The target is a bacterial UPF0033 domain-containing protein, possibly just one domain of it. The site spans helices and adjoining loops, mixing hydrophobic patches with polar and charged side chains.

Target sequence: MTSLREKQPGQSVDIRGKICPYTLIDTRDSLKGLSRGQVLEVTCDYEPAAKNTIPNFCQKKGYPIEIIQEGDSLWKILIEKAD

Starting nanobody (VHH): QVQLVESGGGLVQPGGSLRLSCAASGFEDENIEFYEEGWFRQAPGQGLEAVAAIFSPDGSTYYADSVKGRFTISRDNSKNTLYLQMNSLRAEDTAVYYCAALVFYDSPYKDFFAYWGQGTLVTVSS

Predicted starting complex, target first:
Amino acid sequence: MTSLREKQPGQSVDIRGKICPYTLIDTRDSLKGLSRGQVLEVTCDYEPAAKNTIPNFCQKKGYPIEIIQEGDSLWKILIEKAD
Amino acid sequence: QVQLVESGGGLVQPGGSLRLSCAASGFEDENIEFYEEGWFRQAPGQGLEAVAAIFSPDGSTYYADSVKGRFTISRDNSKNTLYLQMNSLRAEDTAVYYCAALVFYDSPYKDFFAYWGQGTLVTVSS
């Protein structure tokens, strides 16, 4: 079983400094540019997006997700486009 | 079609209070869900600043450090109206205040759409 961390991202998006609704909108729009099976890497510094908004979006869409906290206010979020 | 309309802005003296409202209207389908909502502001010559947000599923809130303890975000679900109670206002709070919402449409796409209000001016001045 391969972790999303072991895949090279198909795209990266930096949403630091952004909040609702841009955190989700930018993430969703970046995922639209990927093919099924590719991974998006999101760099995020907004806790509600990293802990609530983005994970719940992925759950609703059925996208596998891994969240890596790299600091008190810094997250790397890996999302596999599953459709 | 969902529309957001802000109200409650105006001129107020330092130390005063205002309550901003953001009324949602125009939804025709009960299959919509207000997912995350927030208040933003833009002072003259500056970029857009996040002020407060509420994550509707569990009511979690966020506040910018500059407003913590003075501003309160809340929502009246029966009226689909978002509020920002602003207390102990300062000159630095002068800005156009905007509300925004992420709305989930369950059918047919299971997808999110963002909506913005037109803005309401808050001026804090002697």

All structures and outcomes here are computed rather than measured, so real binding may differ. Numbering is sequential along each chain, not an antibody scheme. Each round modifies the incumbent, the best design so far, and changes carry forward only when they beat it.

## Round 1: F112G

F112G, in CDR3, is predicted to bind more weakly. The binder's Phe112 rests against target Leu24 and Phe57, with a backbone hydrogen bond to target Arg28. The glycine variant cannot be placed reliably. Glycine removes the side chain and loosens the backbone, either of which could unsettle this loop.

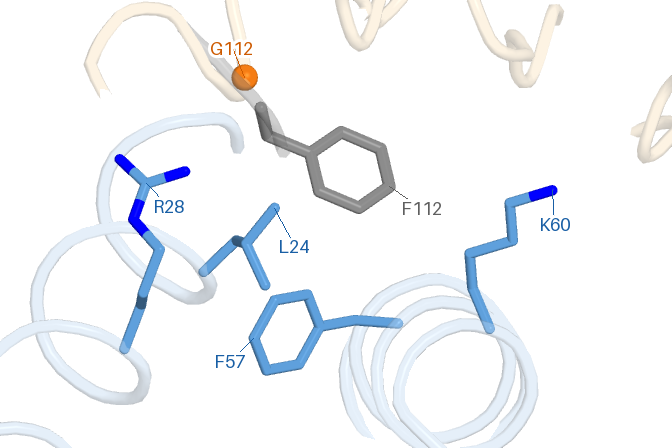
F112G beside target Leu24, Arg28, Phe57 and Lys60, with the old side chain gray, the new residue orange and the target's residues blue. These views use one predicted model apiece and draw its polar contacts as dashes; the description keeps to bonds found in a majority of the models.

## Round 2: E36L, F55L, D111W

Together, E36L, F55L and D111W give a predicted loss. In the incumbent, CDR1's Glu36 touches target Cys20 and hydrogen-bonds to target Thr53, CDR2's Phe55 lies against target Asn52, and CDR3's Asp111 forms a salt bridge with target Arg28. The variant has no dependable binding geometry. Trading acids for hydrophobic groups plausibly costs those polar interactions, but no change is isolated.

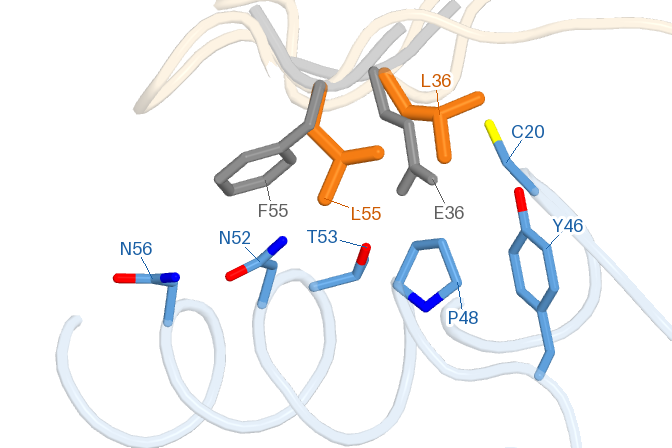
E36L and F55L overlaid on the incumbent's pose, with target Cys20, Tyr46, Pro48, Asn52, Thr53 and Asn56.

## Round 3: F112E

F112E leaves predicted binding about the same. Glu112 keeps the backbone bond to target Arg28 and the contact with target Phe57, gives up target Leu24, and pairs with target Lys61. Some packing elsewhere also goes, perhaps offset by the new salt bridge. Read alongside glycine, this suggests the position benefits from a side chain, though not necessarily an aromatic one.

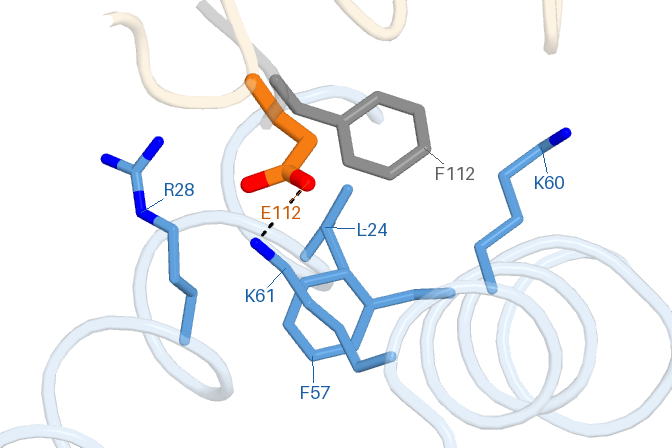
F112E with target Leu24, Arg28, Phe57, Lys60 and Lys61.

## Round 4: N31Y

N31Y makes little predicted difference. Neither asparagine nor tyrosine at this CDR1 position holds a steady contact with the target, so the added ring apparently has nothing to lean on.

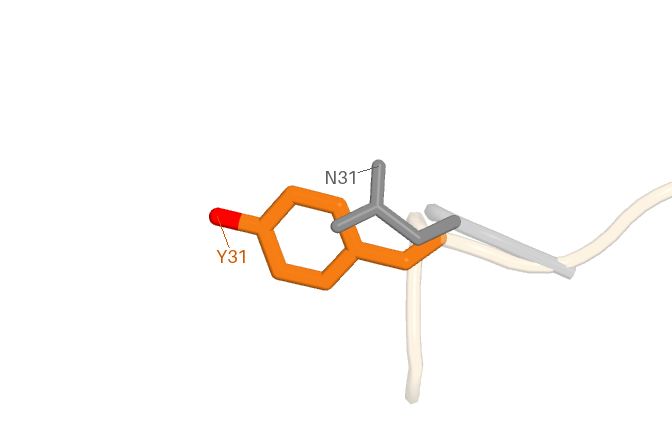
N31Y, with no target residue near enough to draw.

## Round 5: D111Y

With D111Y, the nanobody is predicted to bind more weakly. Tyrosine lacks the charge that pairs the binder's Asp111 with target Arg28, and the complex no longer settles into a clear arrangement. The missing salt bridge is the likely cause.

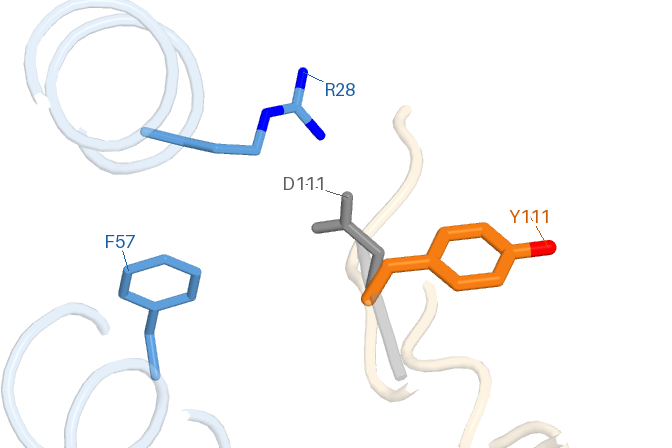
D111Y with target Arg28 and Phe57.

## Round 6: F55T, Y62I, F112Y

Combining F55T, Y62I and F112Y brings a predicted loss. CDR2 gives up the Phe55 ring beside target Asn52 and the Tyr62 ring against target Tyr46 and Pro48, while CDR3 adds a hydroxyl near target Leu24 and Phe57. Poorer packing is a reasonable guess, but the variant's placement is uncertain and the blame cannot be divided.

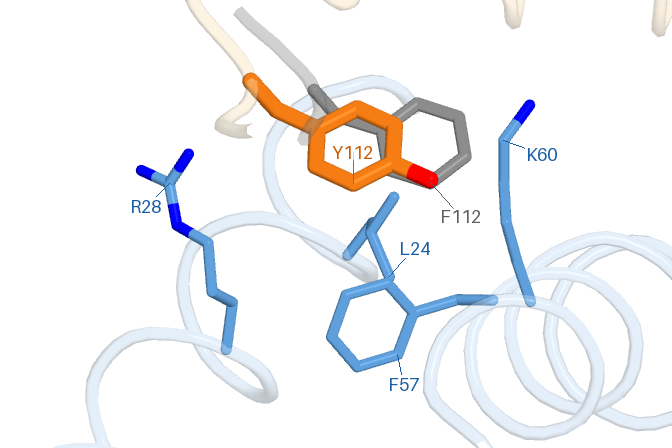
F112Y with target Leu24, Arg28, Phe57 and Lys60.

## Round 7: E36D, F55L, Y62F

E36D, F55L and Y62F come out roughly level in predicted binding. The shorter Asp36 leaves target Cys20 but hydrogen-bonds to target Asn52 and Thr53. Leu55 meets target Pro48 instead of Asn52, Phe62 retains only target Tyr46, and the binder's Ser56 gains a backbone hydrogen bond to target Asn52. These conservative swaps seem to redistribute contacts without net benefit.

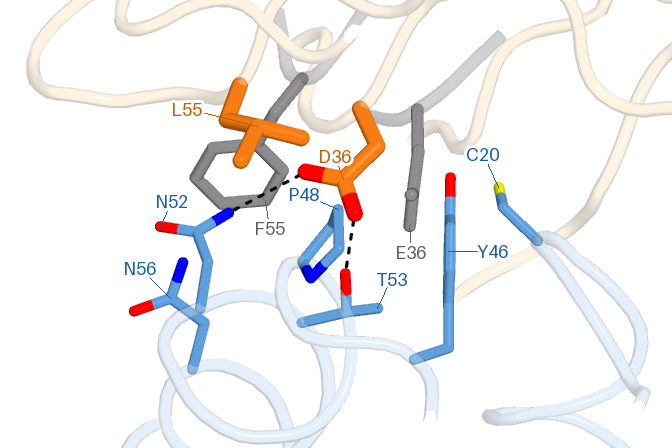
E36D and F55L with target Cys20, Tyr46, Pro48, Asn52, Thr53 and Asn56.

## Round 8: N31D

N31D is predicted to be neutral. Like asparagine and tyrosine, aspartate makes no lasting target contact here, suggesting that neither bulk nor negative charge matters much at binder position 31.

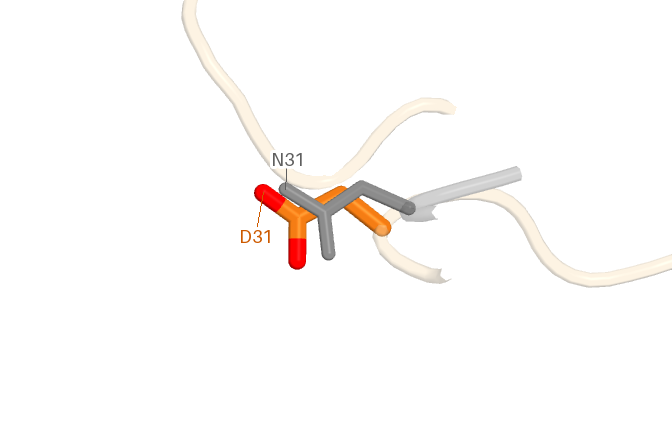
N31D, with no target residue within drawing range.

## Round 9: F55S

Predicted binding holds steady with F55S. Where Phe55 sits against target Asn52, the small serine only grazes it. The ring therefore looks dispensable, which makes its removal alone an unlikely explanation for rounds 2 and 6.

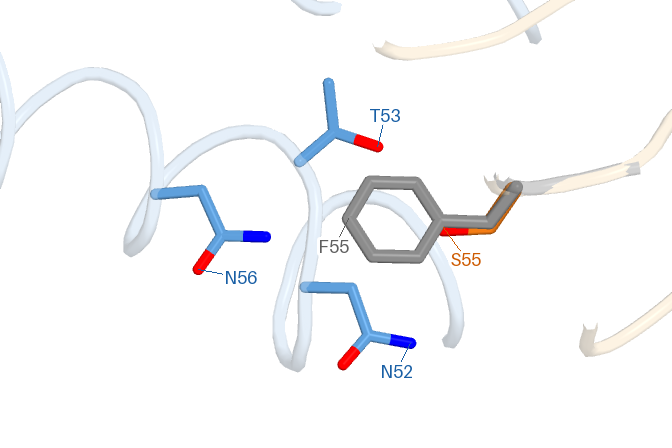
F55S with target Asn52, Thr53 and Asn56.

## Round 10: E33H

E33H, in CDR1, has no appreciable predicted effect. Glu33 just brushes target Lys60, and His33 has no consistent partner. The binder's Glu36 also loses its packing against target Thr53. Neither contact appears to contribute much here.

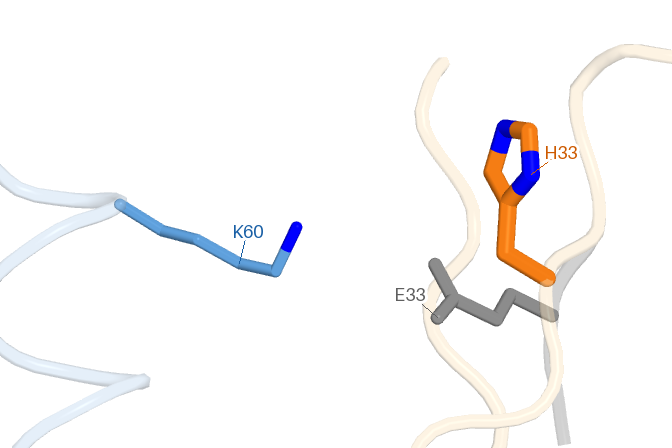
E33H with target Lys60.

## Round 11: E33W

E33W is predicted to bind about as tightly as the incumbent. The large indole does reach target Lys60, and the binder's Phe112 adds packing with target Ile25 and Arg28. However, the binder's Glu36 loses target Cys20, and its Leu102 loses target Pro21 and Leu24, so the effects may cancel.

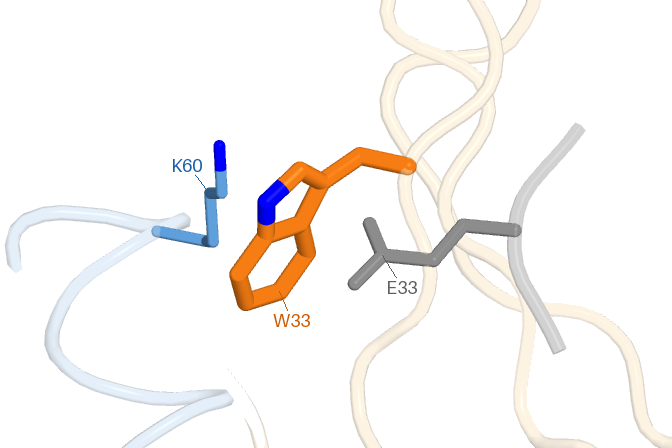
E33W with target Lys60.

## Round 12: D111G

D111G produces a predicted loss. It removes the carboxylate that pairs with target Arg28, and no trustworthy pose emerges. Since tiny glycine and bulky tyrosine both fall short here, lost charge is a better common explanation than size.

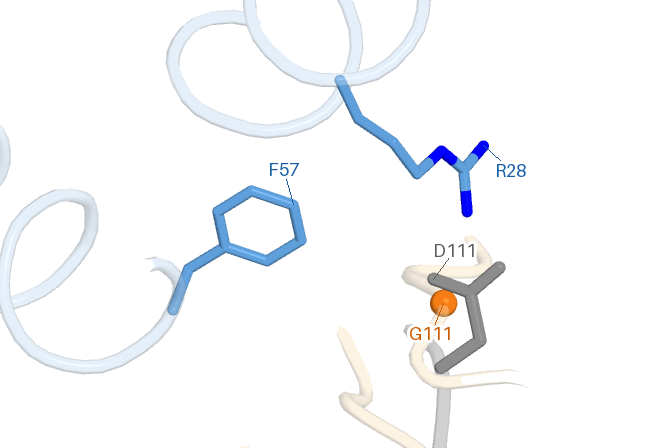
D111G overlaid on the incumbent's pose, with target Arg28 and Phe57.

## Round 13: Y35D

Y35D is predicted to bind more tightly and replaces the starting design as incumbent. CDR1's Tyr35 lies across target Thr53, Asn56 and Lys60, whereas Asp35 makes only marginal contact with that lysine. The binder's Phe112 gains packing with target Ile25 and Arg28, while its Leu102 loses target Leu24. A small acid may suit this polar, positively charged patch better than a bulky ring, though the contacts alone do not explain the gain.

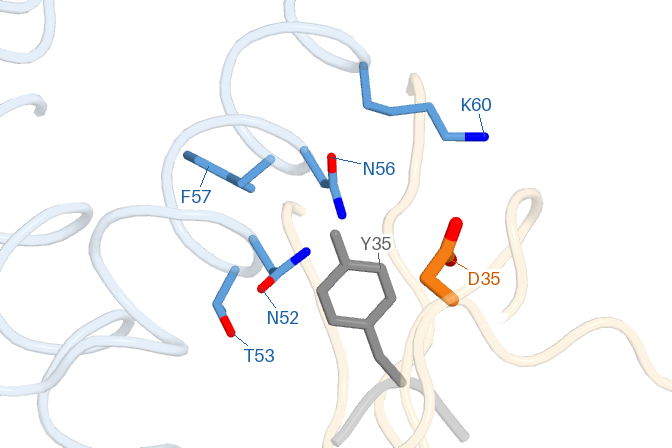
Y35D with target Asn52, Thr53, Asn56, Phe57 and Lys60.

## Round 14: F104L, D106Y, D111E

The CDR3 changes F104L, D106Y and D111E leave predicted binding essentially unchanged and are not kept. Leu104 drops the phenylalanine's contacts with target Leu24 and Phe57, retains target Asn56 and Lys60, and adds a backbone bond to that lysine. Tyr106 touches the same lysine, as Asp106 does.

In this incumbent, Asp111 forms salt bridges with target Arg28, Lys32 and Lys61. Glu111 keeps those to Arg28 and Lys61 but loses contact with target Lys32 and Phe57. This fits the idea that charge is what position 111 chiefly supplies.

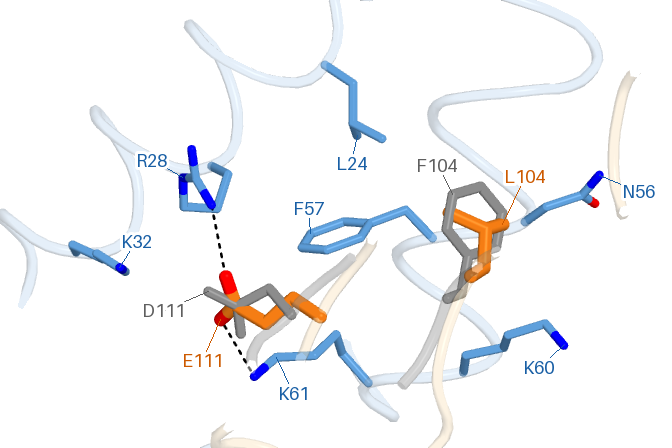
F104L and D111E with target Leu24, Arg28, Lys32, Asn56, Phe57, Lys60 and Lys61.

## Round 15: P57R

P57R yields a predicted gain and joins Y35D in the incumbent. Neither proline nor arginine at this CDR2 position contacts the target consistently. Elsewhere, the binder's Phe104 picks up target Lys61, and its Asp111 loses packing against target Arg28 while keeping the salt bridge. Removing proline might let the loop relax, but the contacts offer no direct explanation.

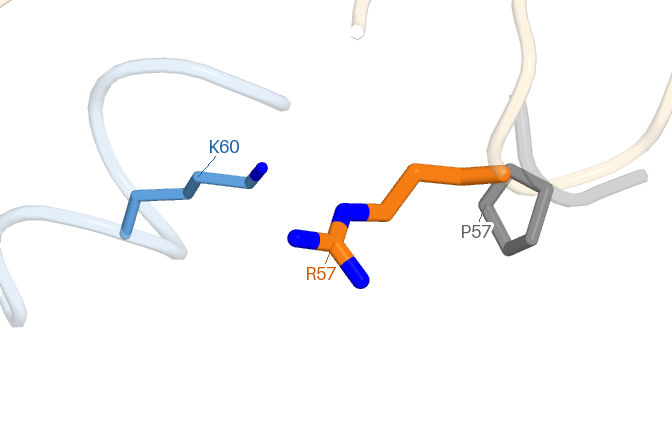
P57R with target Lys60.

## Round 16: S60F, Y62I, D111Y

The variant with S60F, Y62I and D111Y is predicted to bind far more weakly. In the incumbent, CDR2's Ser60 skims target Asn52, Tyr62 covers target Tyr46 and Pro48, and Asp111 pairs with target Arg28. The new contacts are too uncertain to read. D111Y is a suspect given round 5, and Y62I also features in round 6, but their shares and that of S60F are unknown.

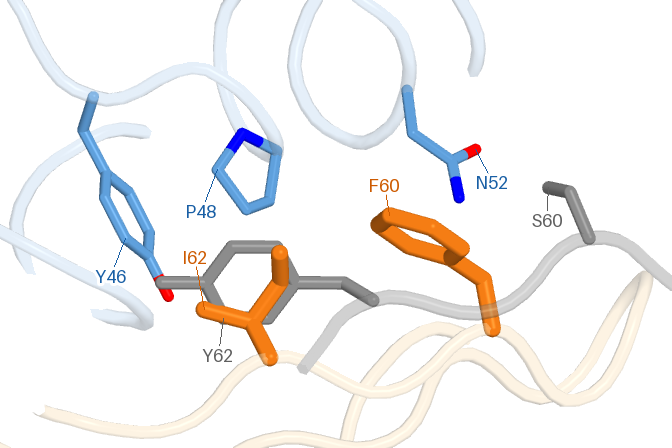
Y62I and S60F with target Tyr46, Pro48 and Asn52.

## Round 17: F55L, Y62W, S107G

F55L, Y62W and S107G deliver a large predicted gain, and all are kept. Trp62 spans target Tyr46, Glu47 and Pro48, adding Glu47 to the tyrosine's footprint. Leu55 touches target Pro48 as well as Asn52. CDR3 position 107 has no steady target contact before or after.

The nanobody also shifts on the target. Its Glu33 takes over a salt bridge to target Lys60 from Asp35, which now hydrogen-bonds to target Asn52, while its Glu36 releases target Thr53. The broader indole may encourage this new seating, but the credit belongs to the combination.

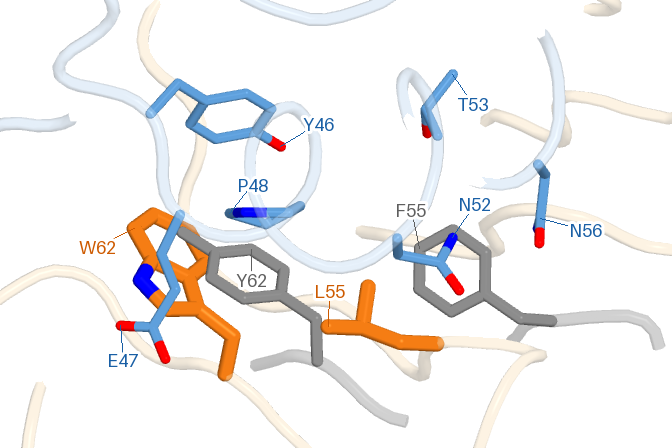
Y62W and F55L with target Tyr46, Glu47, Pro48, Asn52, Thr53 and Asn56.

## What the target wants

The best design carries Y35D, F55L, P57R, Y62W and S107G, and is predicted to bind far more tightly than the start, with a confidently modelled interface.

Final sequence: QVQLVESGGGLVQPGGSLRLSCAASGFEDENIEFDEEGWFRQAPGQGLEAVAAILSRDGSTWYADSVKGRFTISRDNSKNTLYLQMNSLRAEDTAVYYCAALVFYDGPYKDFFAYWGQGTLVTVSS

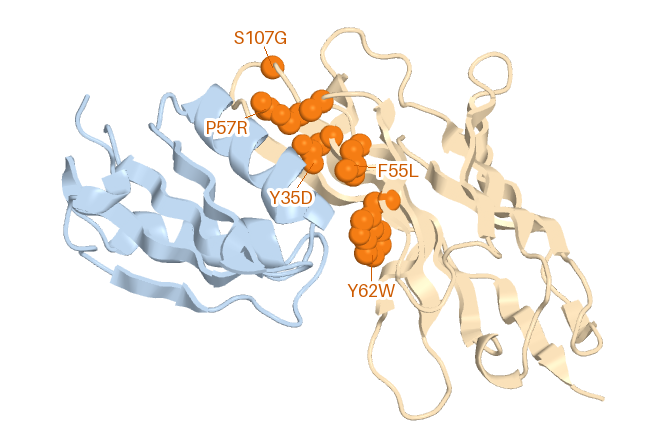
The whole final complex, with the target pale blue, the binder pale orange and side chains that differ from the start as orange spheres.

In CDR3, the predictions favor an acid at 111 facing target Arg28, and a substantial side chain at 112 against target Phe57. In CDR2, they favor an aromatic at 62 over target Tyr46, with the best result coming from tryptophan alongside Leu55 and Gly107.

For the target's polar patch, they favor Asp35 and Arg57 in the binder. In the final pose both hydrogen-bond to target Asn52 and Asn56, although neither does so when first introduced. The binder's framework residues Phe40, Leu48 and Ala50 cover target Ile19, a hydrophobic contact that no round tests.

Binder positions 31 and 33 tolerate the changes tried on the starting design, though Glu33 ends up paired with target Lys60. The predictions argue against removing the charge at 111, placing glycine at 112 and, less certainly because it appears only in combinations, using isoleucine at 62.